A phenylalanine sits in a loop of the large ribosomal subunit protein uL18 from Treponema denticola, offering an aromatic ring at a site otherwise rich in lysine and arginine. Our binder is a helical miniprotein of 92 residues aimed at that site. All structures and outcomes here come from prediction, and none has been checked in the lab.

Target sequence: MDKKRNDKDRKRFKRKMHIRKSIFGTAERPRMTVFRSNKRISVQVIDDVEGKTLAAVSTMEEALRSLKVNVESGAKVGEEIGKRLKEKNIDTVVFDRNGYLYHGVVKAVADGARKTGIKF

Starting binder: SEIERLAREIARLLRAGRSGEALELIRDFVRRMRREAGGRHEKAMRRMTDALFKFIAEYNELEDPEDKEERAREIEEQFTPIFRAAVKLANQ

Backbone model:
């Protein structure tokens, strides 16, 4: 029984890595999406109903321009977007990993926002 | 509330393999919201409608029962705020 469960878990993990799931944001629960390049991290929080960006953070901003693309900087970007969301009275989001695996920098952004009290 | 009950019923129908009935509930809801809106907010209504149907199509593509169950829970969670947004627009 445990051995068959381990094989099933392995297959499920591989499927989840390739499964694409639609994510749709509303004003009440907007879509938080992460972009990363070799040099920059950006986060947008989007109301897909109205097609509007409600909040954003980018390491291209002067105050954040020294941040690199790593886990520590991802957490700081996440904390900043969480603060901006709180200022707009947004406390809940749905996370869109934007095709990236949920680890490393992408996970760090989510964790940083969660530290500010944002619910996923 | 009526919105939460609708989202729960859609998820229940999906779990029961009754996707056609779930789709009909969505169609009825959207039709009513568009009627109440009087043709206003059509771009937003289309975005919401397309998303609702895409969620169902993606659910139907899943094969593993555990993946289906997880997705049904996610559908219930995501449909509630979408339905609420549609009601808000219909009242504007």
């Amino acid at each position: 029984m445990d051995k068959k469960r381990n094989d099933k878990d392995r297959k499920r993990f591989k499927r989840k890595m390739h499964i694409r799931k639609s994510i749709f944001g509303t004003a009440e629960r907007p879509r938080m999406t992460v972009f990363r390049s070799n040099k920059r991290i950006s986060v947008q929080v989007i109301d897909d109903v109205e097609g509007k960006t409600l909040a954003a953070v980018s390491t291209m901003e002067e105050a954040l321009r020294s941040l690199k693309v790593n886990v520590e900087s991802g957490a700081k970007v996440g904390e900043e977007i969480g603060k901006r969301l709180k200022e707009k009275n947004i406390d809940t989001v749905v996370f869109d990993r934007n095709g990236y695996l949920y680890h490393g920098v992408v996970k760090a952004v989510a964790d940083g926002a969660r530290k500010t009290g944002i619910k996923f | 509330s009526e919105i939460e009950r609708l989202a729960r019923e859609i998820a229940r129908l999906l779990r029961a393999g009754r996707s056609g009935e779930a789709l009909e509930l969505i169609r009825d809801f959207v039709r009513r919201m568009r009627r109440e809106a009087g043709g206003r907010h059509e771009k937003a209504m289309r975005r919401m409608t397309d998303a609702l149907f895409k969620f169902i199509a993606e659910y139907n593509e899943l094969e593993d029962p555990e993946d289906k169950e997880e997705r049904a829970r996610e559908i219930e969670e995501q449909f509630t705020p979408i339905f609420r947004a549609a009601v808000k627009l219909a009242n504007q």

That phenylalanine is the target's Phe24, and the binder's third and fourth helices gather around it. Each round makes substitutions in the binder and compares the result with the baseline, the best design so far.

Problem: Round 1 makes D64Y, in the loop between helices 3 and 4. What does an aromatic ring do here?

Solution: The variant ranks far lower. Binder Asp64 rests against target Arg15 and forms a salt bridge with it, an attraction between opposite charges. Tyrosine is bulkier and neutral, so it probably cannot replace that pairing. The model no longer finds a reliable binding arrangement.

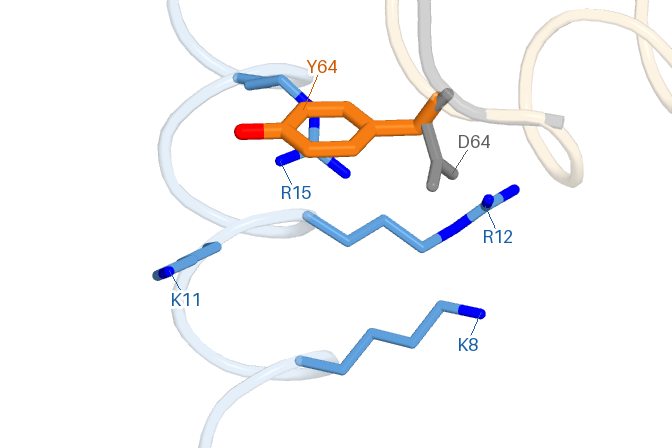
D64Y overlaid on the baseline pose near target Arg12 and Arg15, with the old side chain gray, the new one orange and target residues blue. These views use one predicted model apiece and draw its polar contacts as dashes; the description keeps to bonds found in a majority of the models.

Problem: How does A44L+R47T+E66K, spanning helices 3 and 4, fare?

Solution: It is predicted to be severely damaging. In the baseline, Ala44 touches target Val49, Arg47 lies against target Phe24 and hydrogen bonds to the Val49 backbone, and Glu66 pairs with target Lys8 and Arg12. Crowding, lost reach and charge repulsion are all plausible, but the variant's placement is too uncertain to separate them.

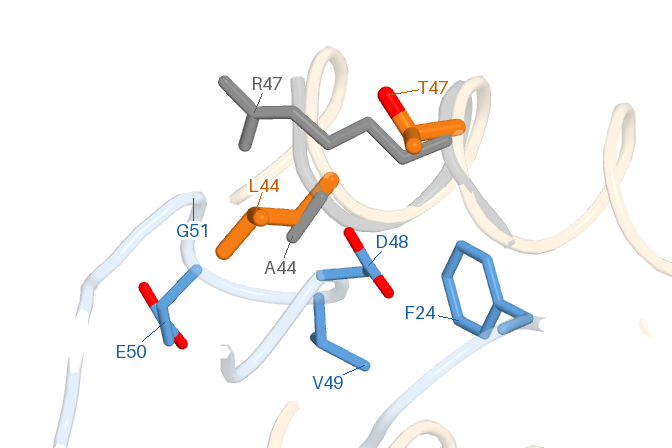
R47T and A44L overlaid on the baseline pose near target Phe24 and Val49.

Problem: What happens with K54N, in helix 3?

Solution: It comes out far behind in the prediction, with no dependable docking. Binder Lys54 only grazes target Ser22, so its contacts do not explain the drop. Asparagine is less comfortable in helices than lysine, which may contribute.

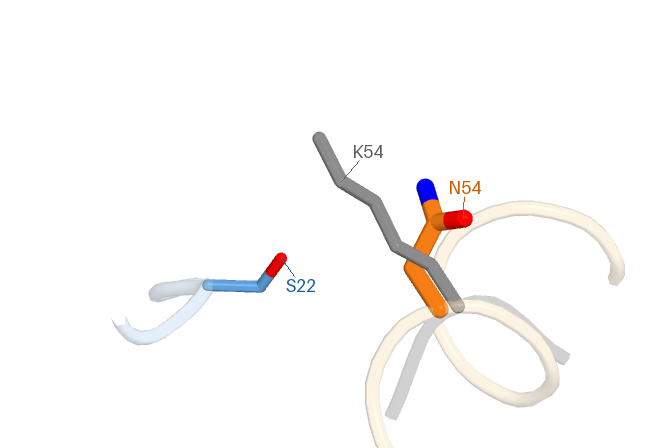
K54N overlaid on the baseline pose beside target Ser22.

Problem: Does E63D, which shortens an acidic loop residue, make a difference?

Solution: The ranking is essentially unchanged. Neither side chain keeps a contact with the target, and the charge is preserved. The baseline retains Glu63.

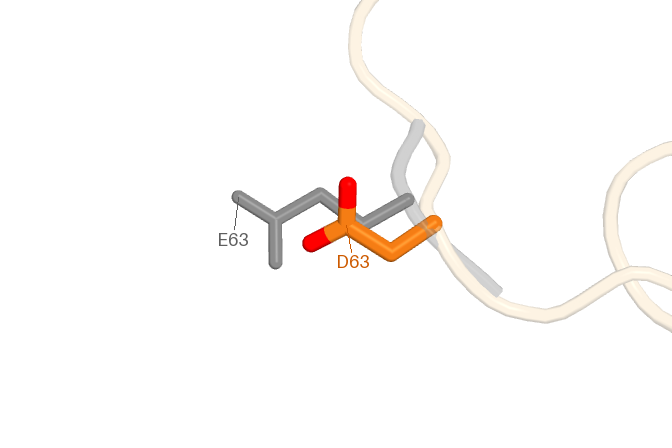
E63D, with no target residue close enough to draw.

Problem: Round 5 combines R47D in helix 3 with D67T+E74V in helix 4. What is the result?

Solution: The design ranks much lower and cannot be placed with confidence. Aspartate lacks the long arm that Arg47 lays against target Phe24. The other substitutions remove acids that pair with the target: Asp67 with Arg12 and Arg15, and Glu74 with Lys21. Any of these losses could matter.

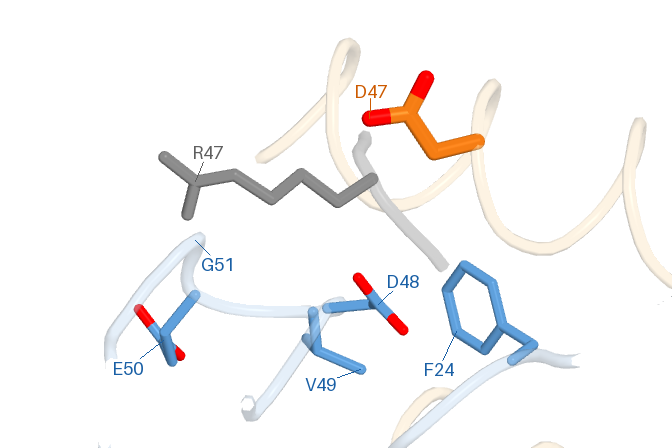
R47D near target Phe24, Val49 and Glu50.

Problem: I82L exchanges a helix 4 residue for its isomer. How does the design respond?

Solution: The swap is predicted to be highly damaging. Binder Ile82 sits against target Phe24, and with leucine the complex becomes uncertain. The two are equally large and similarly hydrophobic but branch at different carbons, which suggests that shape matters beside this ring.

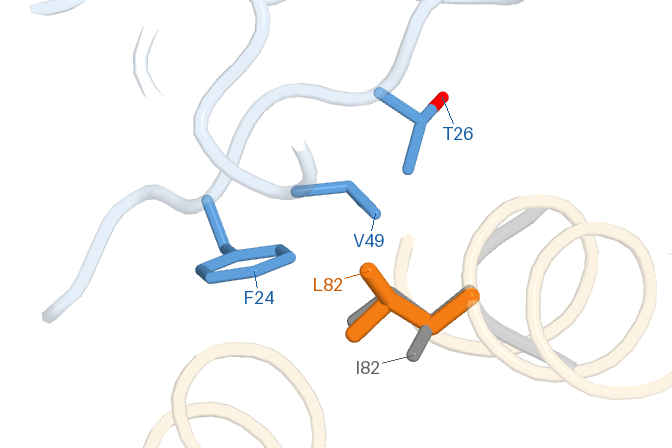
I82L overlaid on the baseline pose near target Phe24, Thr26 and Val49.

Problem: What comes of A44V, which adds two methyl groups in helix 3?

Solution: It comes out behind in the prediction. Val44 still touches target Val49, but its neighbors suffer: Arg47 loses its hydrogen bond to the Val49 backbone, Met48 leaves Val49, and Phe55 leaves target Phe24. Lys54 and Pro81 gain contacts with target Ser22 and Glu28, respectively. The added bulk seems to nudge the helix out of its seat.

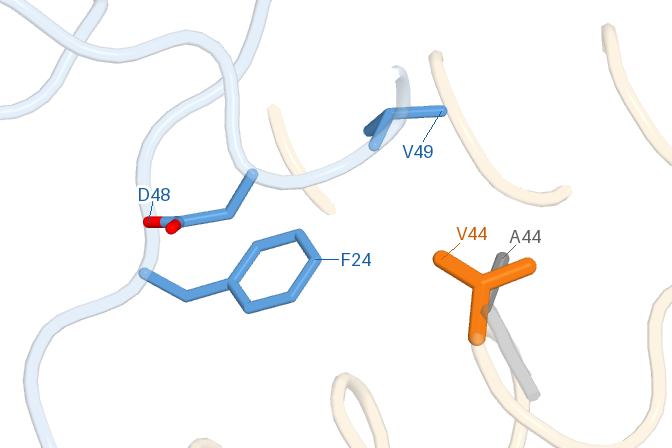
A44V near target Phe24 and Val49, with the old binder overlaid on the new pose.

Problem: A16E places a charge on helix 1. What follows?

Solution: It is predicted to be tolerated, ranking about level with the baseline. Binder position 16 has no lasting contact with the target as either residue, so the new acid gains no partner there. It is not carried forward.

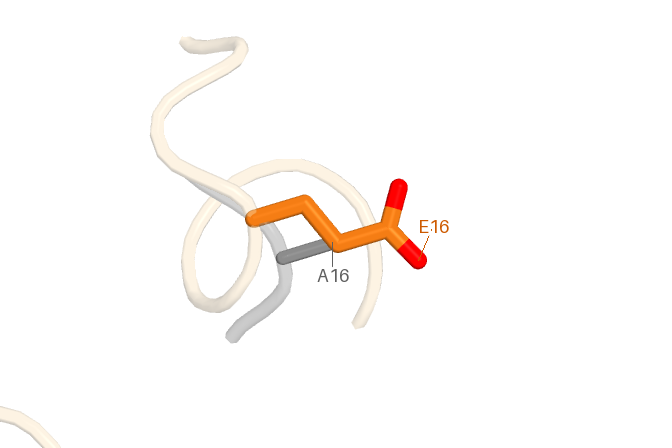
A16E, with no target residue within drawing range.

Problem: How does helix 4 take E66L+D67Y+I82V?

Solution: The variant ranks far lower, and its position on the target is unresolved. Glu66 and Asp67 together form salt bridges to target Lys8, Arg12 and Arg15, which leucine and tyrosine cannot do. Valine also trims the side chain at 82 that meets target Phe24. Both charge and packing may suffer.

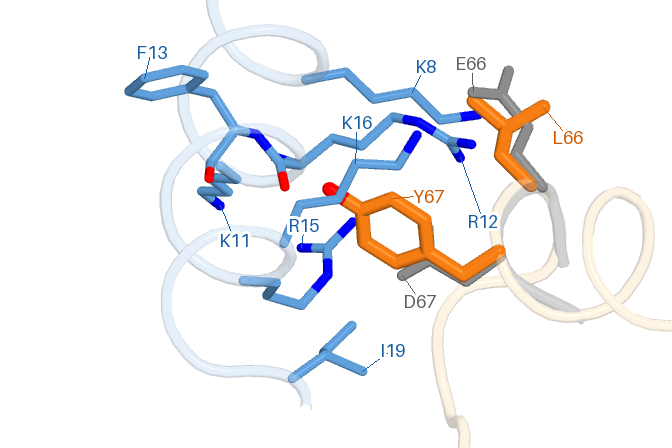
D67Y and E66L overlaid on the baseline pose near target Lys8, Arg12 and Arg15.

Problem: What is the effect of A85K, toward the end of helix 4?

Solution: It falls far behind in the prediction. Binder Ala85 just brushes target Val49. No convincing complex emerges with lysine, perhaps because a long, charged side chain is hard to fit beside that hydrophobic residue.

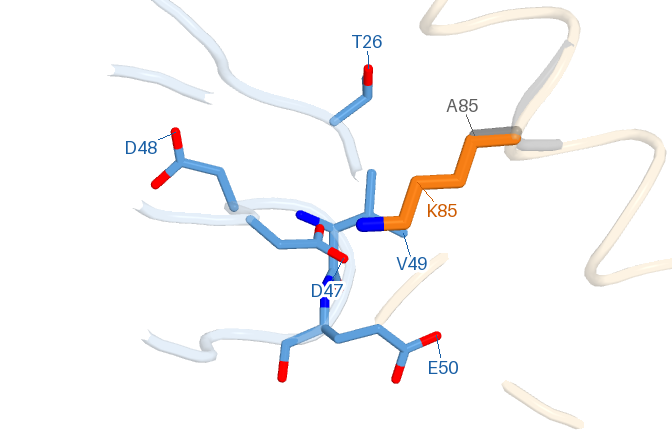
A85K overlaid on the baseline pose near target Thr26, Asp48 and Val49.

Problem: Round 11 makes two charge reversals and adds a ring with R47E+E70K+I82Y. Where does it land?

Solution: It ranks far below the baseline, without a trustworthy docking. Glu70 pairs with target Arg12 and Lys16, which would be expected to repel a lysine. The other substitutions alter Arg47 and Ile82, both contacts of target Phe24, so the charge reversal at 70 cannot be singled out.

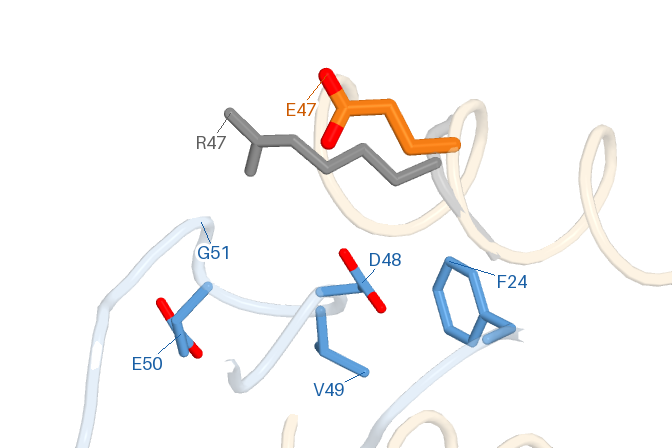
R47E overlaid on the baseline pose near target Phe24, Val49 and Glu50.

Problem: What about D64E+P81L+I82Y, in the loop and helix 4?

Solution: The combination is predicted to be very damaging, and the binder's placement is unclear. Glutamate keeps the charge that Asp64 offers target Arg15, though at a longer reach. Leucine replaces the compact Pro81 against target Arg29, and tyrosine may crowd target Phe24. Since the milder I82L also ranks far lower, position 82 is a reasonable suspect.

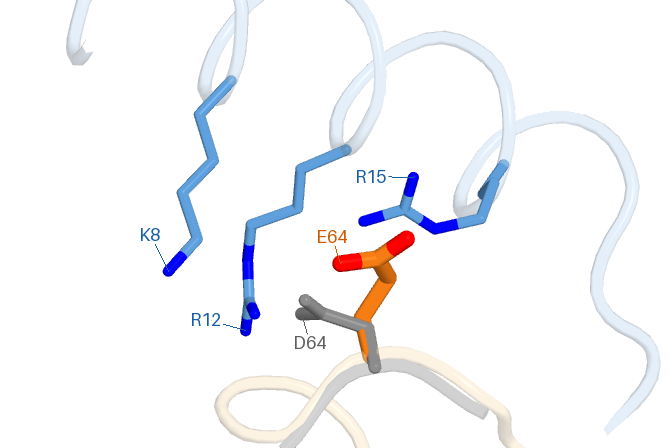
D64E overlaid on the baseline pose near target Lys8, Arg12 and Arg15.

Problem: F55Y adds a hydroxyl group to a ring in helix 3. What does that do?

Solution: The variant ranks higher and becomes the baseline. Tyr55 keeps phenylalanine's contacts with target Ser22 and Phe24 and adds a hydrogen bond to the Phe24 backbone. Meanwhile, binder Gln78 gives up its own bond to that backbone, and Lys54 settles against target Ser22. The benefit plausibly comes from one side chain both packing on the loop and bonding to it.

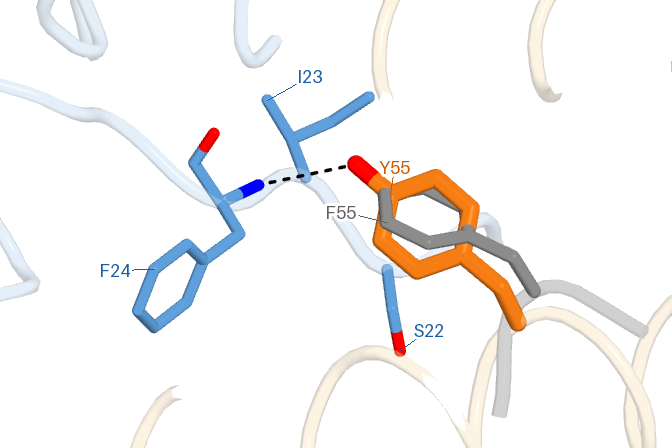
F55Y beside target Ser22, Ile23 and Phe24.

Problem: How does Y55L, an aliphatic side chain at the same position, compare?

Solution: It ranks lower, so Tyr55 stays. Leu55 reaches target Ser22 but neither touches Phe24 nor bonds to its backbone. Binder Arg71 shifts its hydrogen bond from the backbone of target Ser22 to that of Arg20, and at target Arg29, Pro81 loses contact while Glu77 gains a backbone hydrogen bond. Hydrophobicity alone appears insufficient at 55, where tyrosine also supplies reach and a polar tip.

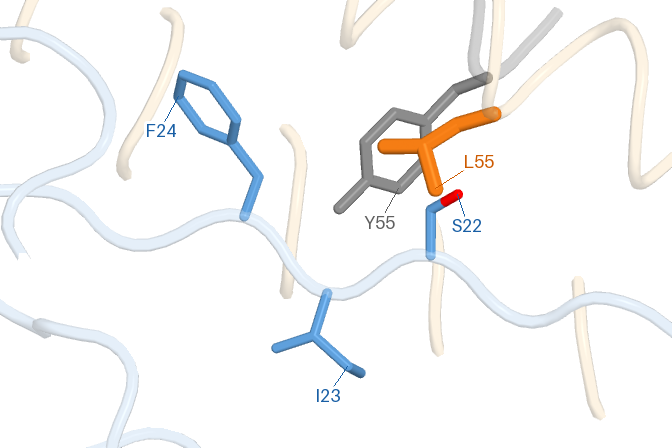
Y55L beside target Ser22, Ile23 and Phe24.

Problem: What does A44S+E58K in helix 3, together with A85M in helix 4, bring?

Solution: The prediction puts it far behind, with no settled binding arrangement. Binder Glu58 lies against target Lys21 and Ser22 and hydrogen bonds to both the backbone and side chain of Ser22. Lysine cannot accept those bonds and brings a positive charge near Lys21. Serine adds polarity where Ala44 meets target Val49, and methionine adds bulk where Ala85 skims target Thr26 and Val49. Each could contribute.

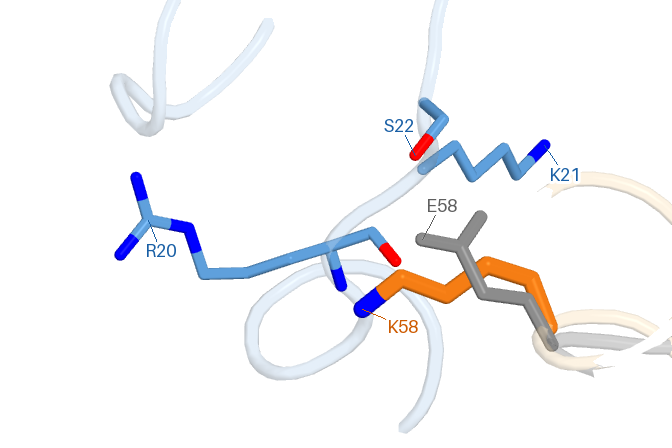
E58K overlaid on the baseline pose near target Arg20, Lys21 and Ser22.

Problem: Round 16 brings in three acidic residues with A57E+E63D+E77D. How does it rank?

Solution: It comes out ahead in the prediction, and all three substitutions join the baseline. In helix 4, Asp77 keeps the salt bridge to target Arg29 but loses the packing that glutamate had there. Binder positions 57 and 63 make no regular target contact before or after, and Lys54 eases off target Ser22. These contacts do not explain the gain. Extra negative charge from Glu57 might suit this basic target, but no variant isolates it.

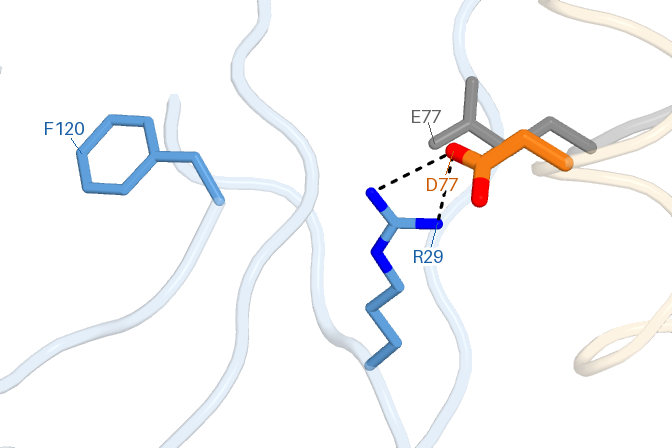
E77D near target Arg29 and Phe120.

Problem: A37M+F53N+E66D touches helices 2, 3 and 4. What is the outcome?

Solution: The variant ranks lower. Binder Glu66 forms a salt bridge with target Arg12, whereas Asp66 holds no consistent contact, presumably because it is one carbon shorter. Positions 37 and 53 stay clear of the target, but changing them could disturb the binder's own fold, so the lost bridge may be only part of the story.

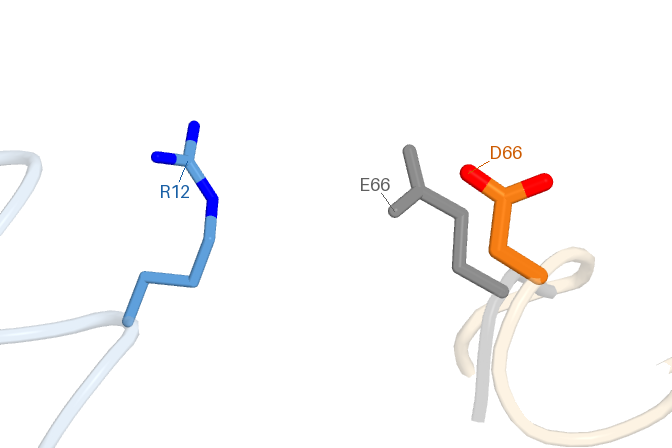
E66D near target Arg12.

Problem: How does the design do with K54R+D64R+E66Y?

Solution: This set is predicted to be strongly damaging. Binder Asp64 pairs with target Arg12 and Arg15, and Glu66 with Arg12, but neither replacement stays in touch with the target. Tyr55 also loses its packing against target Phe24. Arg54 does rest on target Ser22, and Asp77 gains a backbone hydrogen bond to target Arg29, but these apparently cannot offset the losses.

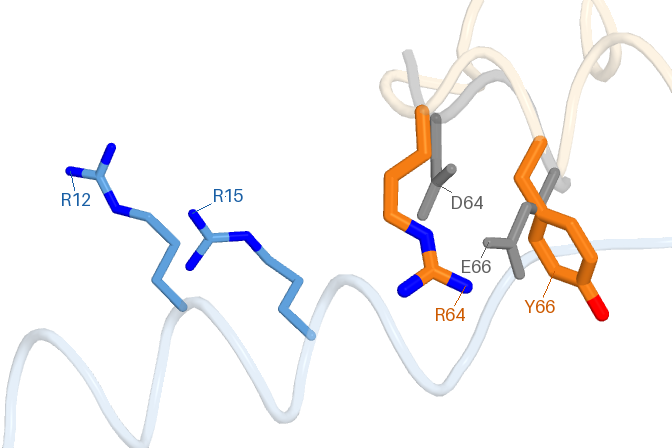
D64R and E66Y near target Arg12 and Arg15.

Problem: What happens with L62G in the loop and E70Y+D77S in helix 4?

Solution: The design ranks far lower, and the model cannot place it reliably. Glycine removes the side chain that Leu62 sets against target Ile19 and may loosen the loop. The other substitutions neutralize Glu70, which now pairs with target Lys16 and Lys21, and Asp77, which pairs with target Arg29. Their separate effects are unknown.

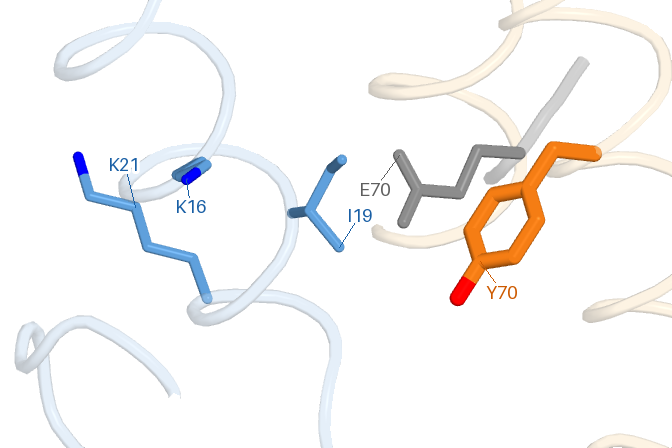
E70Y near target Lys16, Ile19 and Lys21.

The best design overall is the one from round 16, carrying F55Y+A57E+E63D+E77D. It ranks far higher than the start, and its interface is predicted with confidence.

Final binder: SEIERLAREIARLLRAGRSGEALELIRDFVRRMRREAGGRHEKAMRRMTDALFKYIEEYNELDDPEDKEERAREIEDQFTPIFRAAVKLANQ

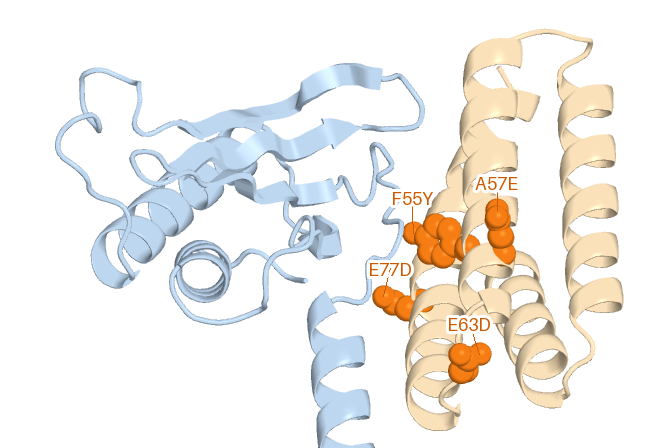
The final complex, with the target pale blue, the binder pale orange and side chains that differ from the start as orange spheres.

The predictions favor a close fit around target Phe24 and Val49, made by binder Ala44, Arg47, Met48, Ala51, Tyr55 and Ile82. Position 55 does best with tyrosine, which packs and hydrogen bonds to the target backbone. Position 82 prefers isoleucine even over leucine, and 44 and 85 appear to need small side chains. Alongside, Glu58 and Arg71 hydrogen bond to target Ser22, and Leu62 covers target Ile19.

Around that center, the predictions favor acids facing the target's positive charges: Asp64 and Glu66 toward Arg12 and Arg15, Glu70 and Glu74 toward Lys16 and Lys21, and Asp77 toward Arg29. Binder Arg84 supplies the opposite pairing with target Glu28. Much of this evidence comes from combined substitutions, so it supports the pattern more firmly than each position. The changes to avoid are neutralizing or reversing those acids, crowding Val49, reshaping the side chain at 82, and putting asparagine in place of Lys54.